The starting design is a 70-residue helical minibinder against a DUF4375 domain-containing protein from Bacillaceae. Structures and outcomes alike are computed, so every effect on binding is a prediction.

Target: MENKYGKKVTPVHKFMRYFIDHNKNIPLQKLIDKKYDHSLFRPLLAETEDYVLQHISYIHAGSFVTYLIDTYGLDKFEQLYNKSEPENRLTEIYGMTTVELENEWIQYIKKNITFTSDDRLELDSFYIINSEIDSIDPEIFEKE

Starting design: MSRSREEVIEDLEDDFRNIHRSLFGSEPSDDEIEEFKSLVEDVFDNDPELINDPDDLGHRVSLIFALVMF

Helix 4 of the binder forms most of the interface. Its Leu63, Ile64 and Leu67 cover a hydrophobic patch around target Phe77 and Tyr81, while its His59, Arg60 and Ser62 make hydrogen bonds. Binder Ile19, Leu23, Phe65, Met69 and Phe70 cluster around target Tyr58. Each trial mutates the best design so far and is compared with it; mutations are dropped unless noted.

Trial 1 is D15E+E32S. In the binder, Asp15 on helix 1 grazes target Arg42 and Leu44, and Glu32 on helix 2 has no stable contact. The pair is predicted to leave the binder holding the target less tightly. The longer Glu15 forms a salt bridge with target Arg42 and Ser32 stays unengaged, so the contacts do not explain the decline.

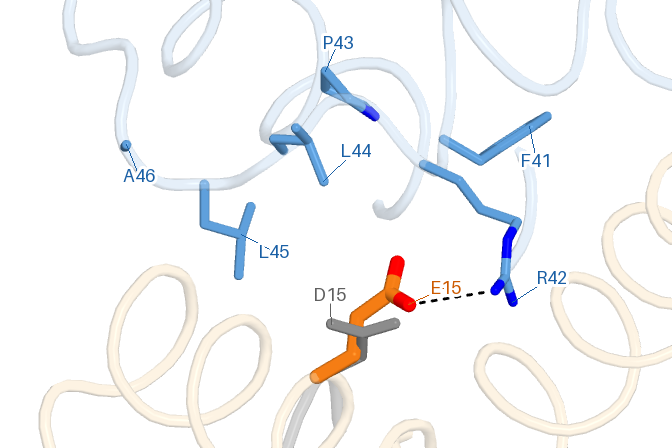
D15E beside target Arg42 and Leu44, with the old side chain gray, the new one orange and target residues blue. The close-ups each come from a single predicted structure, whose polar contacts are dashed; the discussion ignores those that don't recur across predictions.

Trial 2, G58L+H59S, alters helix 4, where Gly58 brushes target Asp37 and His59 hydrogen-bonds to the backbone of target Ile32 amid Lys34, Pro86 and Glu87. Against the best design so far, it loses heavily on predicted binding. The pose shifts: Leu58 meets target Leu80 and Leu90, and Ser59 bonds to target Arg89 and the Leu80 backbone. These gains apparently cannot offset binder Leu23 leaving target His55 and Tyr58.

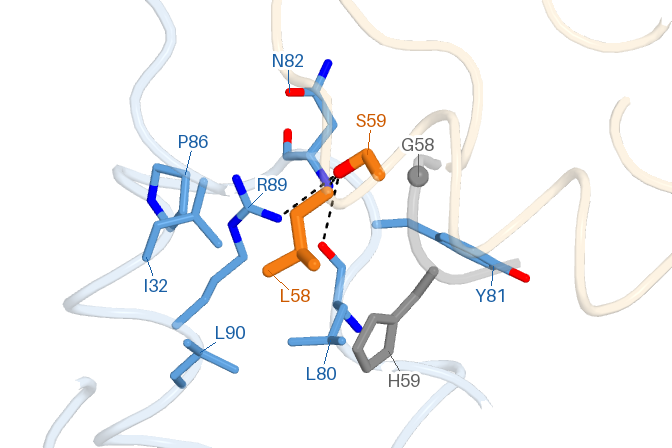
G58L+H59S near target Ile32, Leu80, Arg89 and Leu90, with the old binder laid onto the new pose.

Trial 3 is I19Y+F70M. Binder Ile19 rests on target Tyr58, and the terminal Phe70 lies against target Val12, Tyr58 and Gly62. The predicted verdict is much worse. No reliable pose emerges; crowding by tyrosine or loss of the phenyl ring could be responsible.

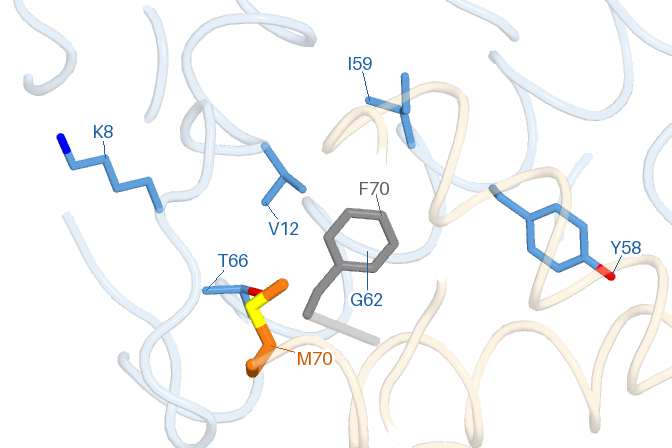
F70M near target Val12, Tyr58 and Gly62.

Trial 4, L23H+M69D, replaces two binder residues lying against target Tyr58, with Leu23 also reaching target His55 and Ile59. In this variant, the modelled association is far weaker. The binder moves, His23 hydrogen-bonds to target His55, and Asp69 only skims target Asn3 and Lys4. Neither covers target Tyr58, which plausibly prefers nonpolar neighbors.

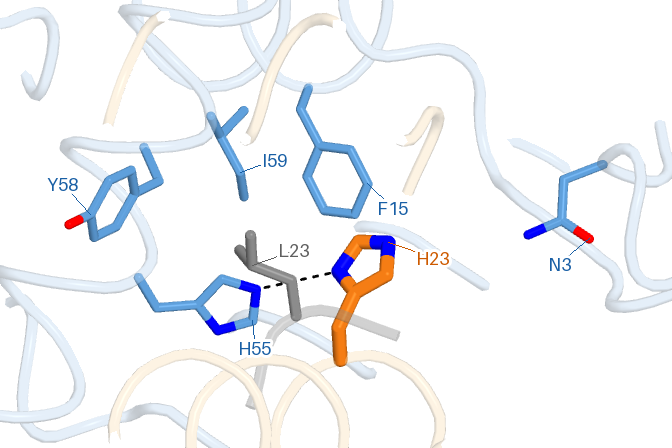
L23H near target Phe15, His55 and Tyr58.

Trial 5, I19L+F70T, again changes binder Ile19, on target Tyr58, and Phe70, which also covers target Val12 and Gly62. The variant is predicted to be a severely compromised binder. Its placement is uncertain. Small, polar threonine probably cannot replace the ring, although Leu19 may contribute.

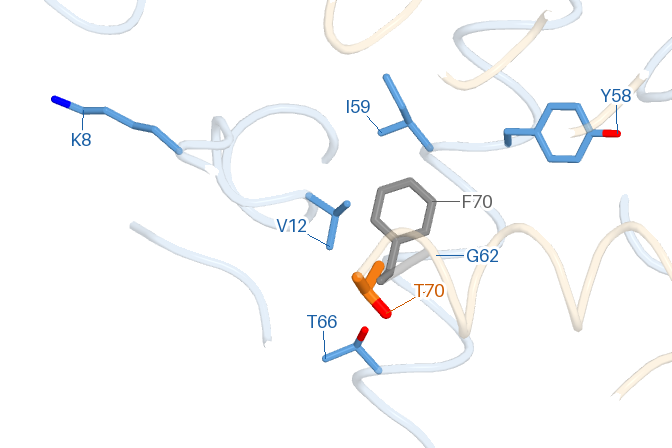
F70T near target Val12, Tyr58 and Gly62.

Trial 6 is L63I+F65W, in helix 4. Leu63 sits among target Phe77, Leu80, Tyr81 and Pro86, and Phe65 against target Tyr58. Carrying both mutations, the binder is expected to bind far worse. In a shifted pose, Trp65 still meets target Tyr58, but Ile63 keeps only target Phe77 and Tyr81. Shape seems to matter as well as hydrophobicity, though either mutation could cause the shift.

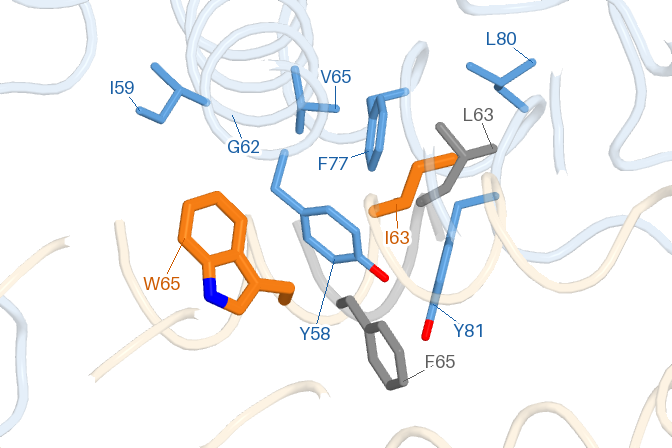
L63I+F65W with target Tyr58, Phe77, Leu80 and Tyr81.

Trial 7, D15Q+G58Y, changes binder Asp15, loosely beside target Arg42 and Leu44, and Gly58, just within reach of target Asp37. The pair is predicted to tighten binding and is carried forward. Gln15 lies against target Pro43, the new Tyr58 against target Arg42, and binder His20 gains a hydrogen bond to target Lys7. The added packing probably outweighs the lost bond between binder Ser62 and target Asp37.

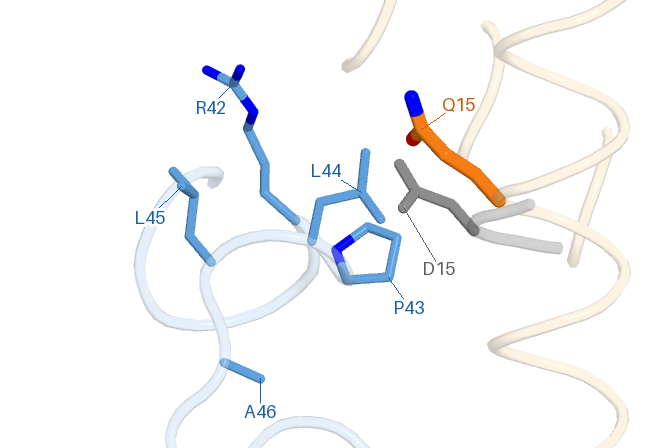
D15Q beside target Arg42 and Pro43.

Trial 8 is D31N+L63N. Binder Asp31, on helix 2, now contacts target Tyr5, while Leu63 is nestled against target Phe77, Leu80 and Tyr81. On predicted binding, it falls far behind the best design so far. Asn31 disengages and Asn63 only grazes the patch, where a polar amide is presumably a poor substitute for leucine.

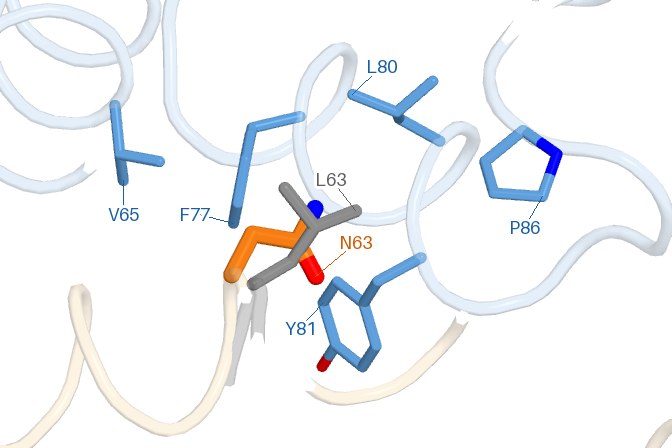
L63N facing target Phe77, Leu80 and Tyr81.

Trial 9, D56P+L63D, replaces the same leucine and binder Asp56, which lightly touches target Lys34, Ser84 and Pro86. The computed result is much worse. Pro56 brushes target Ser84, and Asp63 makes little contact with the patch. Burying a carboxylate is likely costly, and proline may also disturb helix 4.

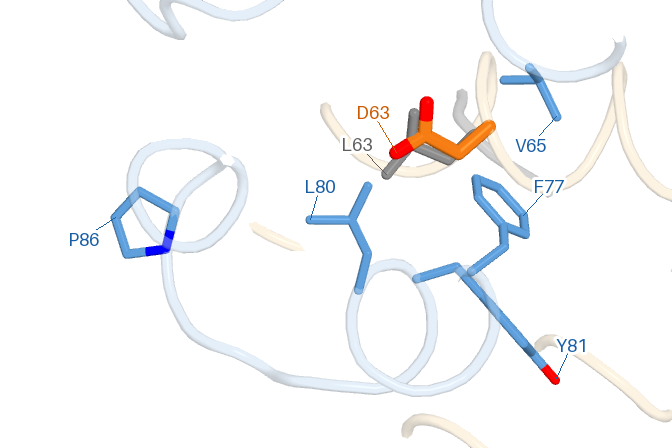
L63D facing target Val65, Phe77 and Tyr81.

Trial 10 is L23I+L63H. Binder Leu23 contacts target His55 and Tyr58, and Leu63 occupies the hydrophobic patch. Here the predicted attachment is far weaker. Ile23 retains both partners, whereas His63 merely skims target Phe77, making the polar ring the likelier cause.

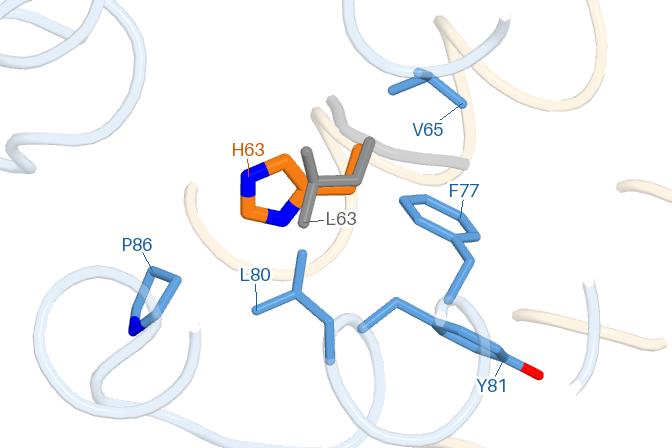
L63H facing target Phe77, Leu80 and Tyr81.

Trial 11, L23I+L63K, replaces the same two leucines, with lysine this time at the patch. The variant behaves in the model as a much poorer binder. Ile23 again keeps its partners, while Lys63 hardly reaches target Phe77. The patch appears to suit positive charge no better than negative.

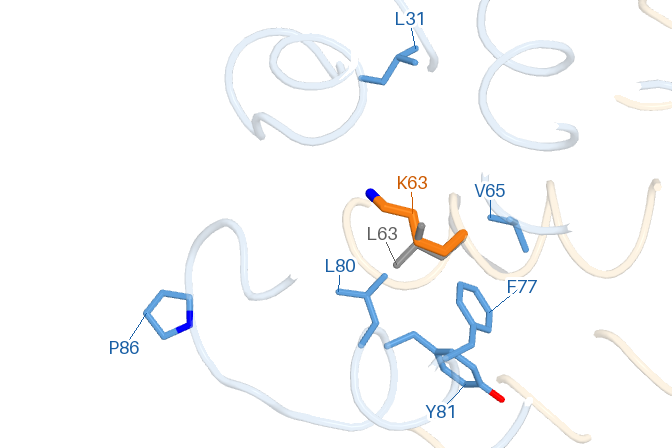
L63K facing target Phe77, Leu80 and Tyr81.

Trial 12 is H20Q+N46K. Binder His20, on helix 1, hydrogen-bonds to target Lys7, and Asn46, on helix 2, to target Asn82. With these mutations, the binder is expected to bind far worse. Both bonds give way to glancing contacts, suggesting that polar partners need the right length and geometry.

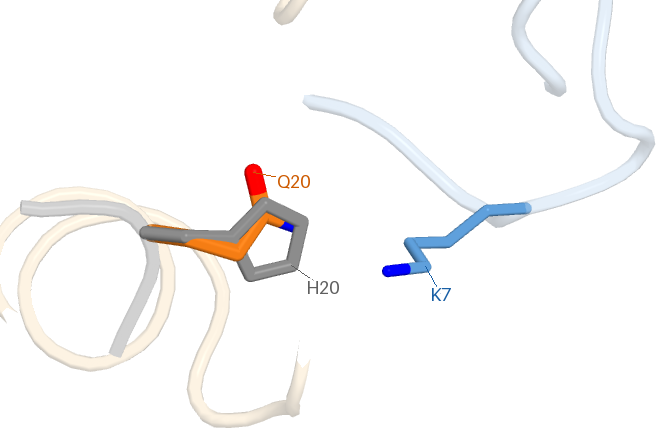
H20Q beside target Lys7.

Trial 13, D56Q+F70G, changes binder Asp56, marginally in contact with target Lys34, Ser84 and Pro86, and Phe70, which rests on target Val12 and Gly62. Predicted binding is much looser. No dependable pose is found, as with the earlier Phe70 replacements. This points to the ring, although it is never changed alone.

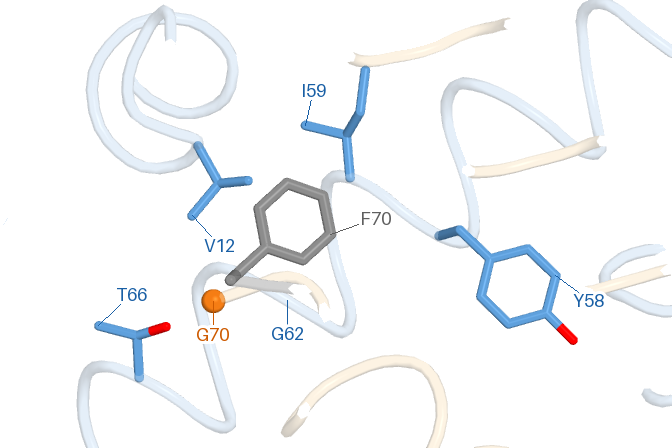
F70G near target Val12 and Gly62.

Trial 14 is E32W+D42V, in helix 2. Glu32 now lies against target Tyr5 and forms a salt bridge with target Lys7; Asp42 brushes target Asn82. The pair loses by a wide margin on modelled binding. The binder cannot be placed reliably, perhaps because bulky, neutral tryptophan cannot preserve the charge pair.

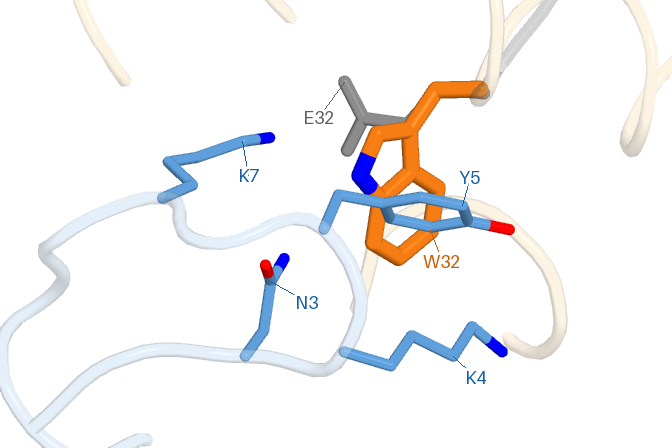
E32W near target Tyr5 and Lys7, with the variant laid onto the earlier pose.

Trial 15 is N18Q+S62N. Binder Asn18, on helix 1, has no lasting contact, and Ser62, on helix 4, grazes target Phe41 and Tyr58. The prediction is better, and both mutations are carried forward. Gln18 hydrogen-bonds to target Gln54, while Asn62 bonds to target Asp37, Arg42 and Tyr58 and lies against target Phe41. Binder Gln15 also bonds to target Arg42. The longer side chains likely reach partners their predecessors could not.

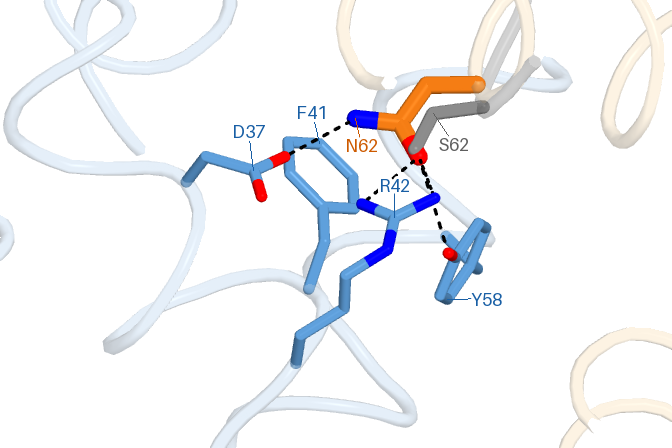
S62N among target Asp37, Phe41, Arg42 and Tyr58.

Trial 16 is D47N+R60I. Binder Asp47, in a loop, contacts target Ser84; Arg60, on helix 4, hydrogen-bonds to the backbone of target Tyr81 and Lys83, close to the like-charged target Arg89. In this variant, the computed interaction is far weaker. The pose shifts, Asn47 bonds to the backbone of target Ser84, and Ile60 makes only faint contacts. Arginine's backbone bonds seem worth more than relief from repulsion.

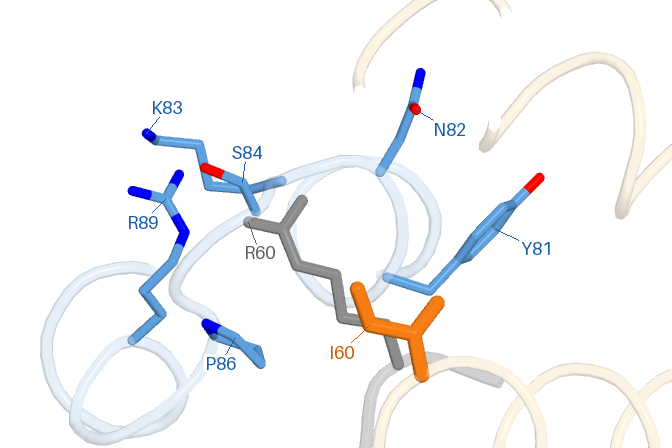
R60I near target Tyr81, Lys83 and Arg89.

Trial 17 is Q15D+H59V. Binder Gln15 hydrogen-bonds to target Arg42, and His59 rests on target Ile32. The variant is predicted to be roughly equivalent to the best design so far, which stays in place. Asp15 loses contact, while Val59 meets target Ile32, Lys34 and Pro86. The changes may offset each other, or both may matter little.

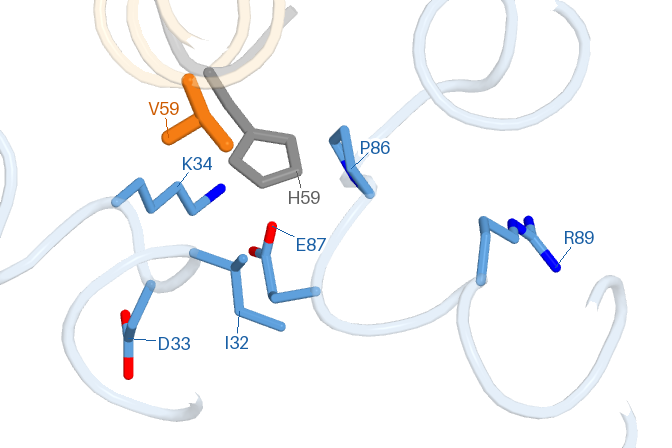
H59V near target Ile32, Lys34 and Pro86.

The best design overall carries D15Q+N18Q+G58Y+S62N. It has a confidently modelled interface and is predicted to bind far better than the start.

Final design: MSRSREEVIEDLEDQFRQIHRSLFGSEPSDDEIEEFKSLVEDVFDNDPELINDPDDLYHRVNLIFALVMF

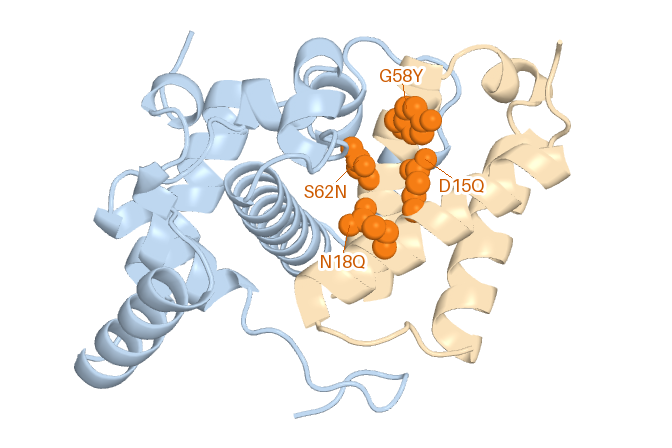
The final complex, with the target pale blue, the binder pale orange and the mutated side chains as orange spheres.

Because all mutations come in pairs, preferences at single positions are inferences. The predictions favor a hydrophobic center: binder Leu63 against target Phe77, Leu80 and Tyr81, and binder Ile19, Leu23, Phe65, Met69 and Phe70 around target Tyr58. Around it, they favor binder Tyr58 on target Arg42, and amides at binder positions 18 and 62 that reach target Gln54 and the Asp37–Arg42 region. They also favor keeping binder His20 and Glu32 at target Lys7, binder Asn46 at target Asn82, and binder Arg60 on the target backbone. Binder positions 15 and 59 appear more tolerant. The changes to avoid are polar or charged side chains at 63, loss of the ring at 70, and substitutions that break established hydrogen bonds or salt bridges without adding contacts in return.